The target is a GGDEF domain-containing protein from an unclassified Bradyrhizobium.

Target sequence: MLGSLEAEWSRFQRYYRSVSVLMLDIDHFKSLNDRYGHAVGDEAIKAVAAACLDGKRKSDVVGRFGGEEFAILLPETSLSRARIVAERIRKRVMSAQIAADQIQFGVTVSIGIAEASVSMSGIDALMSAADHALYQAKAEGRNRCIAWTPPPPMNKAAE

Starting binder sequence: MKKLSPRVERVIENLAESFAQNVKELAKDLDLSDEELIEEFFLSIRIQLEMYKWFIRKVEREEQ

A model of the two together, with the target as the first chain:
Amino acid sequence: MLGSLEAEWSRFQRYYRSVSVLMLDIDHFKSLNDRYGHAVGDEAIKAVAAACLDGKRKSDVVGRFGGEEFAILLPETSLSRARIVAERIRKRVMSAQIAADQIQFGVTVSIGIAEASVSMSGIDALMSAADHALYQAKAEGRNRCIAWTPPPPMNKAAE
Amino acid sequence: MKKLSPRVERVIENLAESFAQNVKELAKDLDLSDEELIEEFFLSIRIQLEMYKWFIRKVEREEQ
């Protein structure tokens, strides 16, 4: 079983020269729901989903995985191209004016980005890297895209 | 026998909806006479299932 998982990941990497993942979260979603009700939250989700689907290729995997969490798998997509896609989505969400229950509002998203590397043992490592970058995007002030990069080598300790 | 938490059940419902939509999109260009397209189709499905597993584990960890 374990060998089967590694074999499938290796096979995936052979078919796609590069693969990237975006992890997205709607900024301040709980506050939005708590203050204005679920109808407002539902409209925010719809707006983010529409932004994720705009320009989607047939090979891309777009999914809502939590109440306000989305993930996008981008086959044949380098980190630099994934950054462009993420910024496009972020800007579309930021510029959207959403109406629900007689109020008009805006939302933003935070996005973590990771590209698969040969050192990753499987899709779970890729997902975890993107999730870590998403956490950093939220910690740094939200409404931004952060790309995960491996830590720099520690071989030159003092400097 | 453990019951799934309401949050995990909601995640599974969202994943089922996402899976159905993604598979429908992939299938639009599927040509059963082209082995490379068949391989790409099933490879995508297997990877999606692994992503779903990752999300379920994430939600479970957050509840502990």

All structures and binding effects are predicted by computation, not measured experimentally.

## Mutant 1

Ile47→Val, in binder helix 2, leaves predicted binding essentially unchanged and is not kept. The smaller valine preserves the contact with target Phe12 and also meets Ile123, suggesting that either branched hydrophobic residue fits.

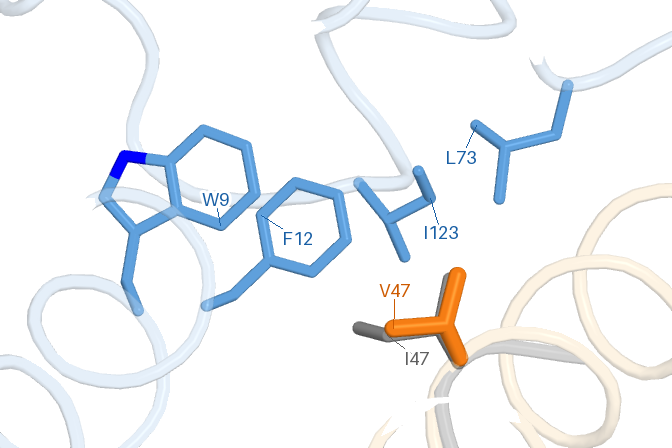
Ile47→Val, with the old side chain gray, the new one orange, and target residues, including Phe12 and Ile123, blue. The close-ups each come from a single predicted structure, whose polar contacts are dashed; the discussion ignores those that don't recur across predictions.

## Mutant 2

Asp29→Lys in helix 1 and Leu43→Phe in helix 2 give a predicted loss. Position 29 gives up its salt bridge and puts a like charge beside target Lys58. Phe43 adds target Arg11 to leucine's contacts with Phe12 and Tyr15. The charge reversal is a plausible cost, but neither edit is tested alone.

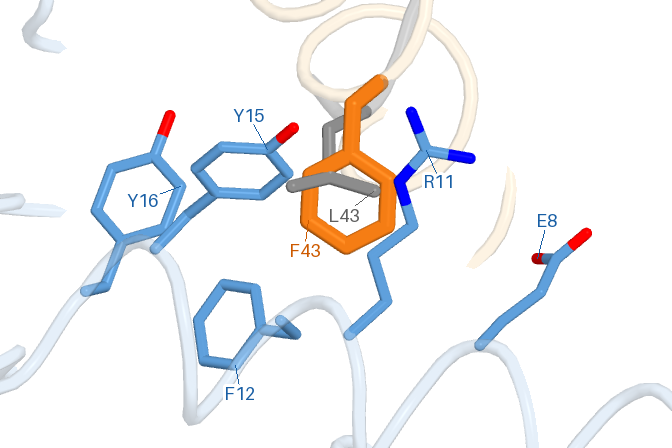
Leu43→Phe beside target Arg11, Phe12 and Tyr15.

## Mutant 3

With Glu39→Gln and Gln48→Arg in helix 2, the design is predicted to bind more weakly. Gln39 only grazes target Arg11. Arg48 still meets target Val61 and gains a hydrogen bond to the Val62 backbone, but binder Ser18 and Asn22 lose their bonds to the same strand. Arginine may displace these partners.

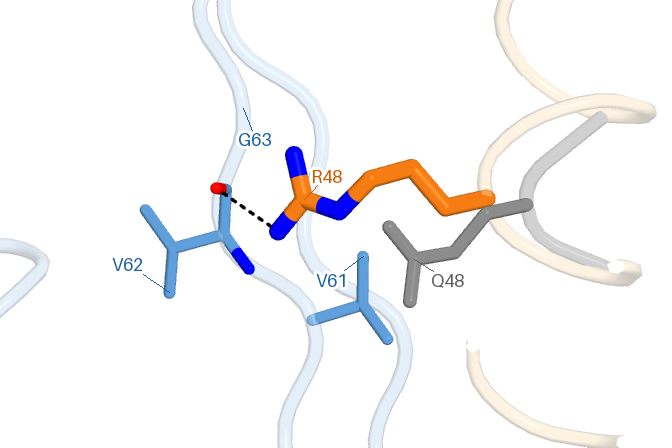
Gln48→Arg beside target Val61, Val62 and Gly63.

## Mutant 4

Glu40→Val and Trp54→Ile, both in helix 2, cause a large predicted loss, and the binder cannot be placed reliably. Glu40 only brushed target Tyr16, whereas Trp54 covered target Met23, Asp124, Met127, Ser128 and Asp131 and hydrogen-bonded to Ser128. Losing that broad ring is the likelier cause, although the edits are not separated.

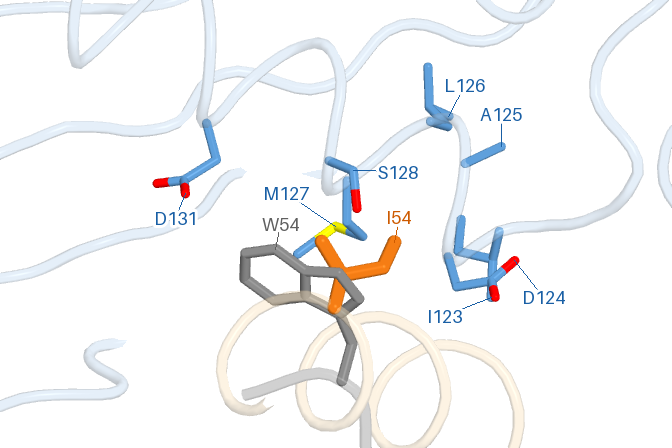
Trp54→Ile, overlaid on the earlier pose, near target Asp124, Met127, Ser128 and Asp131.

## Mutant 5

Leu26→Arg in helix 1 and Phe55→Leu in helix 2 yield a predicted gain, and both are carried forward. Leu26 scarcely reached the target, while the longer, polar arginine hydrogen-bonds to target Tyr16 and rests against Ser59. Leu55 retains phenylalanine's hydrophobic partners, target Met23, Phe65, Ala71 and Met127. Binder Glu25 also gains a salt bridge to target Lys56. Either edit could supply the benefit.

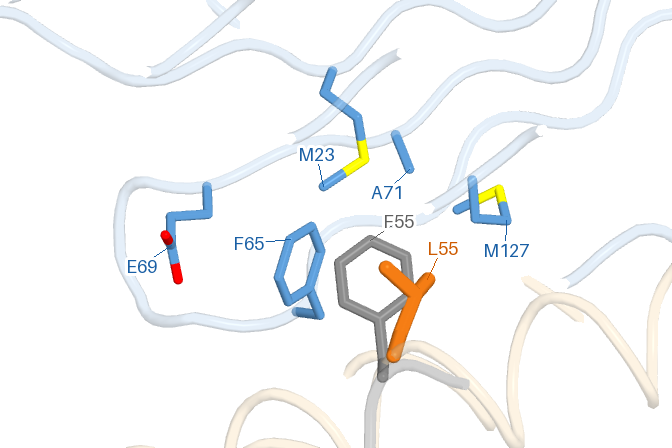
Phe55→Leu among target Met23, Phe65, Ala71 and Met127.

## Mutant 6

Asp29→Glu, in helix 1, is predicted to weaken binding relative to the best design so far. The salt bridge to target Lys58 survives, but binder Arg26 loses its hydrogen bond to target Tyr16. The extra length may disturb neighboring contacts even though the charge is preserved.

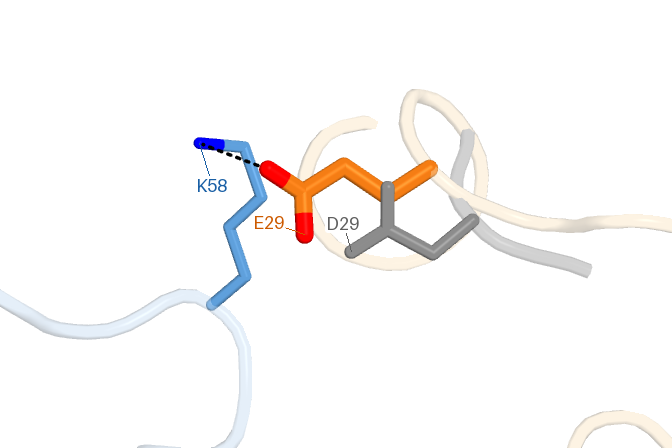
Asp29→Glu beside target Lys58.

## Mutant 7

Asn14→Gly in helix 1 and Lys58→Ile in helix 2 produce a large predicted loss, leaving no dependable model of the complex. Asn14 lay against target Arg64. Binder Lys58 lay along target Met23 and Phe65 and paired with Asp131. Glycine can destabilize a helix and isoleucine cannot form a salt bridge, so both may contribute.

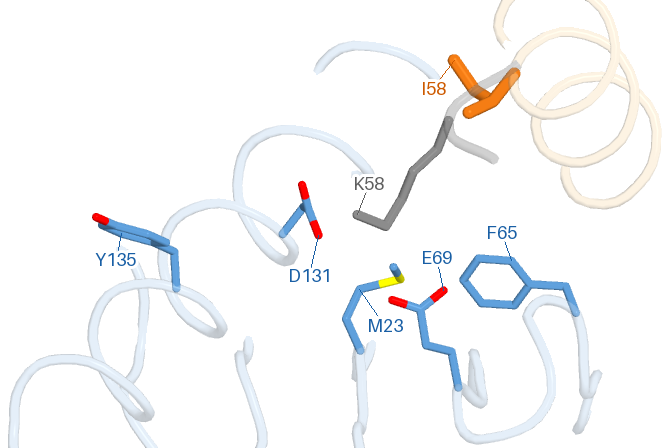
Binder Lys58→Ile near target Met23, Phe65, Glu69 and Asp131.

## Mutant 8

With Ser44→Trp in helix 2, the design is predicted to bind more tightly, and the edit is kept. Serine hardly reached target Phe12. Tryptophan contacts target Phe12, Ser59 and Val61 and hydrogen-bonds to the Ser59 backbone. It appears to fill unused space, outweighing the loss of binder Asp29's salt bridge.

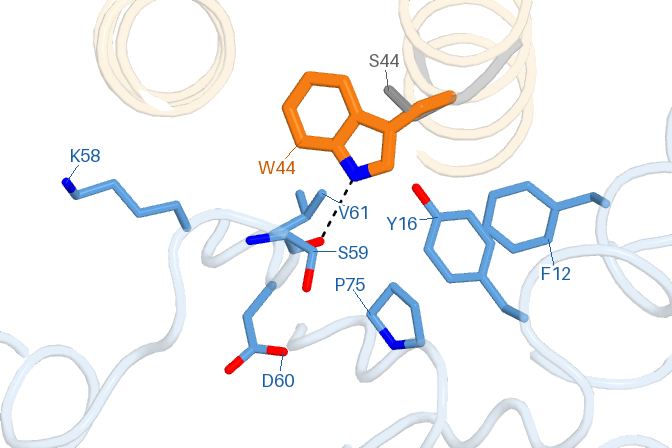
Ser44→Trp among target Phe12, Ser59 and Val61.

## Mutant 9

Arg26→Pro and Asp29→His, in helix 1, bring a large predicted loss. Neither new residue holds a steady contact, so their links to target Tyr16, Ser59 and Lys58 disappear. Binder Arg7, Val11 and Asn14 also lose contacts, consistent with proline distorting the helix, though its effect is not isolated.

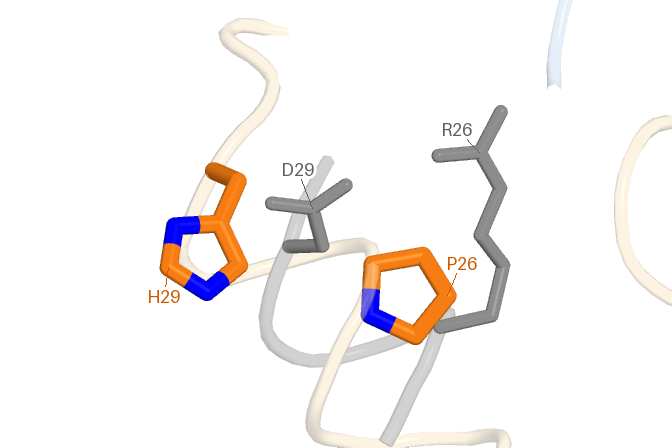
Arg26→Pro and Asp29→His, with the old binder overlaid on the new pose.

## Mutant 10

Glu25→Gly, in helix 1, is predicted to weaken binding greatly. The salt bridge to target Lys56 and the contact with target Lys58 vanish. The binder shifts, and its Asn14 and Leu15 leave target Arg64 and Phe65. In this sequence, glycine may loosen the seating of helix 1.

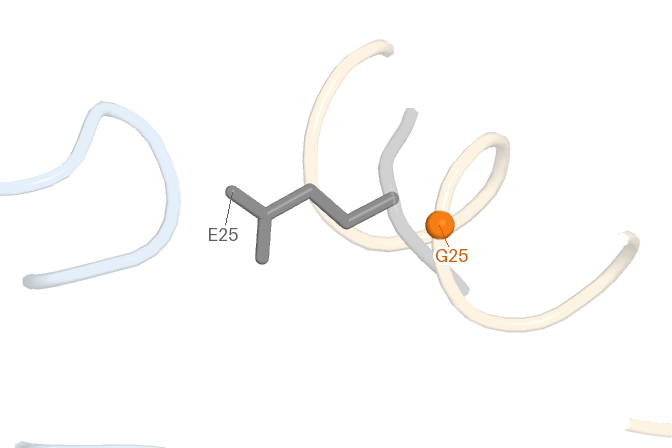
Glu25→Gly, with the old binder superimposed on the new pose.

## Mutant 11

Arg26→Gln, in helix 1, results in a predicted loss. Glutamine hydrogen-bonds to the target's Ser59 backbone instead of Tyr16, and binder Trp44 loses its packing against target Phe12 and Ser59. Arginine's longer reach may let both binder side chains engage at once.

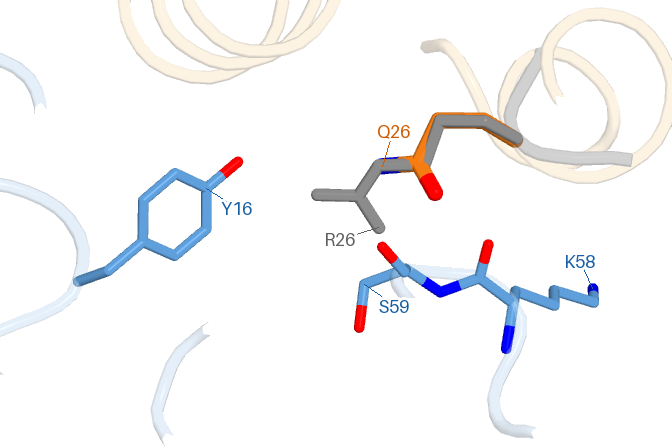
Arg26→Gln near target Tyr16, Lys58 and Ser59.

## Mutant 12

Combining Glu25→Gly in helix 1 with Tyr52→Phe in helix 2 gives a design predicted to bind far more weakly. The bridge to target Lys56 is again absent, and Phe52 lacks tyrosine's contact with target Val61. Because the glycine edit alone also gives a large predicted loss, the role of the tyrosine hydroxyl is unresolved.

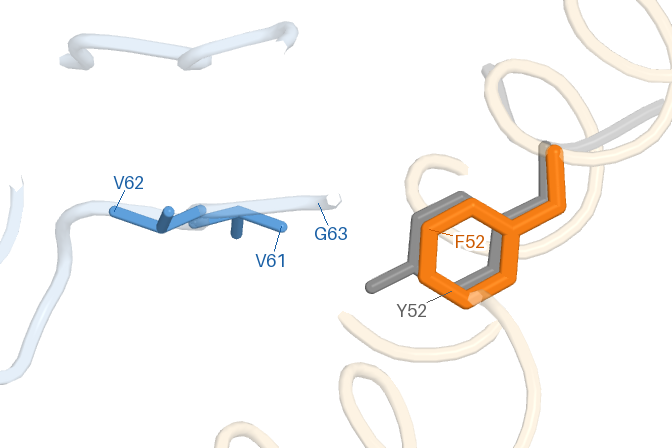
Tyr52→Phe near target Val61, Val62 and Gly63.

## Mutant 13

Glu25→Gly in helix 1 with Ser33→Ala in the binder's loop gives a predicted gain, and both edits are kept. The bridge to target Lys56 is lost, but binder Arg26 now contacts target Lys58, and binder Asp29 regains its salt bridge to that lysine. Comparison with mutant 10 points to Ala33 as the difference. Position 33 makes no stable target contact before or after, so the contacts do not explain how it acts.

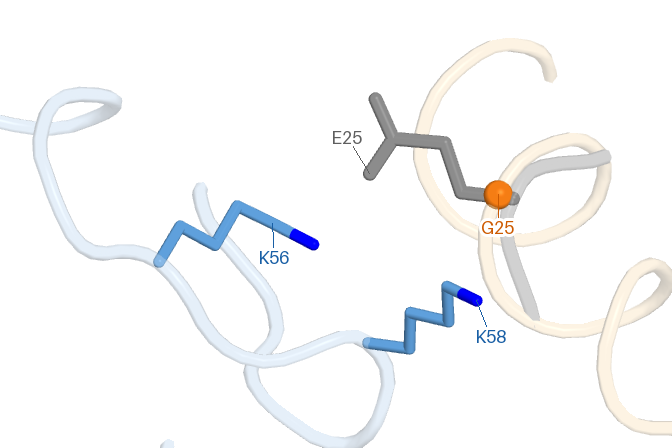
Glu25→Gly near target Lys56 and Lys58.

## Mutant 14

Glu40→Arg, in helix 2, shows a predicted loss against the best design so far. Both side chains lie against target Tyr15, and the contacts offer no clear explanation. A positive charge may be less welcome near the target helix bearing Arg11.

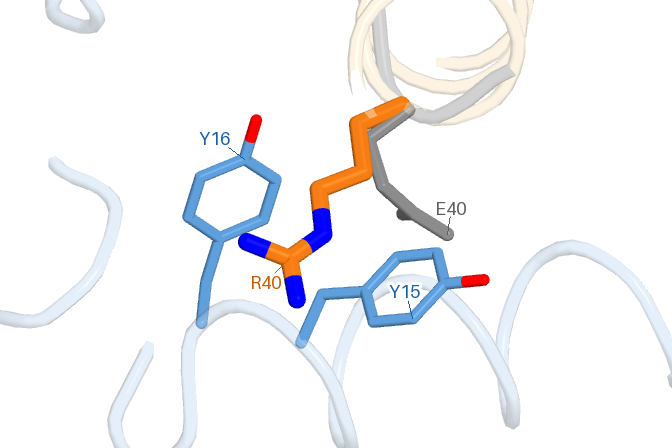
Glu40→Arg beside target Tyr15 and Tyr16.

## Mutant 15

With Asn22→Ile in helix 1 and Leu37→Ala in helix 2, the design is predicted to bind more weakly. Ile22 touches target Lys56, Val61 and Val62 but cannot reproduce asparagine's hydrogen bond to the Val62 backbone. Ala37 gives up only a marginal contact with target Tyr15. The missing bond is the likelier cost, though this is not tested separately.

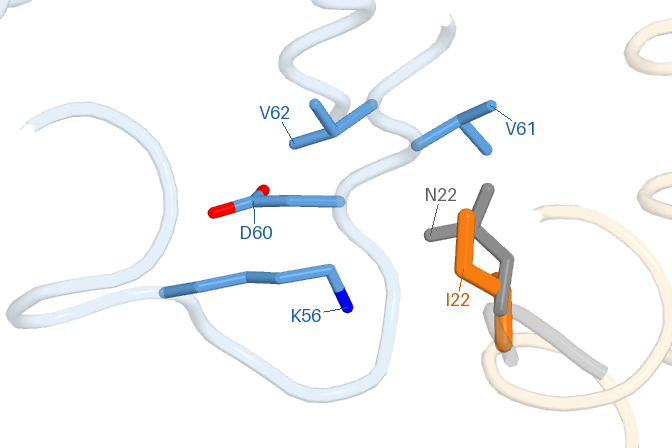
Asn22→Ile beside target Lys56, Val61 and Val62.

## Mutant 16

Asp29→Asn in helix 1 and Glu36→Asp in helix 2 leave predicted binding about level and are not kept. Neutral Asn29 loses the salt bridge to target Lys58, and Asp36 loses a faint contact with target Tyr15. That bridge therefore seems dispensable here.

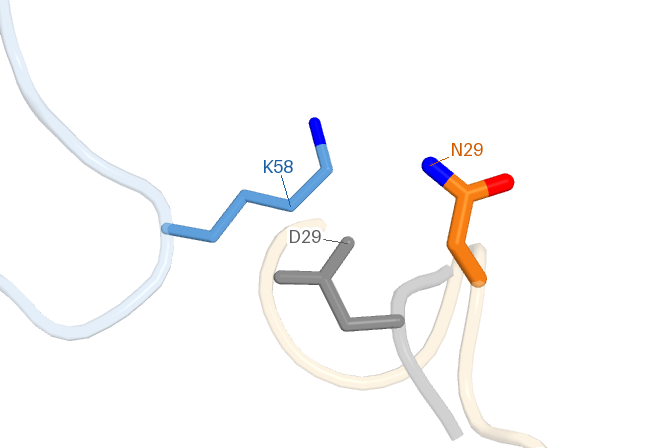
Asp29→Asn near target Lys58.

## The final design and what the target favors

The best design overall is mutant 13, which carries Glu25→Gly, Leu26→Arg, Ser33→Ala, Ser44→Trp and Phe55→Leu. It is predicted to bind far more tightly than the starting design, with a confidently modelled interface.

Final binder sequence: MKKLSPRVERVIENLAESFAQNVKGRAKDLDLADEELIEEFFLWIRIQLEMYKWLIRKVEREEQ

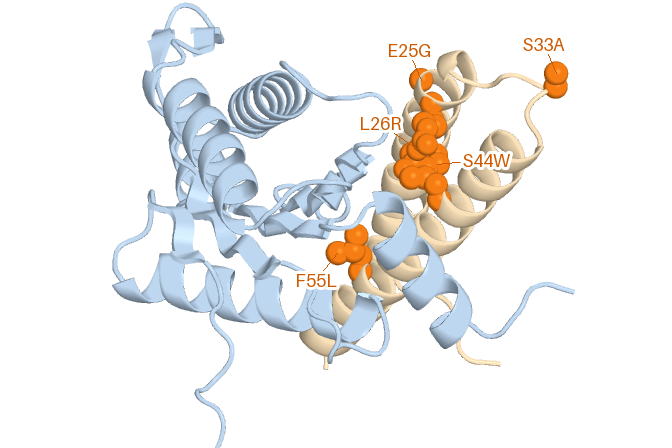
The final complex, with the target pale blue, the binder pale orange, and side chains that differ from the start as orange spheres.

The predictions favor a hydrophobic face on binder helix 2. Trp44 covers target Phe12 and Val61, isoleucine or valine suits position 47, and Met51, Trp54 and Leu55 gather around target Met127. Binder Lys58 adds a long, positive side chain that pairs with target Asp131.

On helix 1, they favor well-placed hydrogen bonding, with Ser18 and Asn22 reading the target backbone at Arg64 and Val62, and Arg26 reaching target Tyr16. Binder Val11 and Leu15 cover target Phe65, while a short aspartate or asparagine suits position 29.

The predictions disfavor glutamate at 29, glutamine at 26 and arginine at 40. Paired edits also suggest, less certainly, avoiding proline at 26, lysine at 29, arginine at 48 and isoleucine at 22, 54 or 58. Glycine in helix 1 is risky, and at position 25 it is favored only alongside Ala33.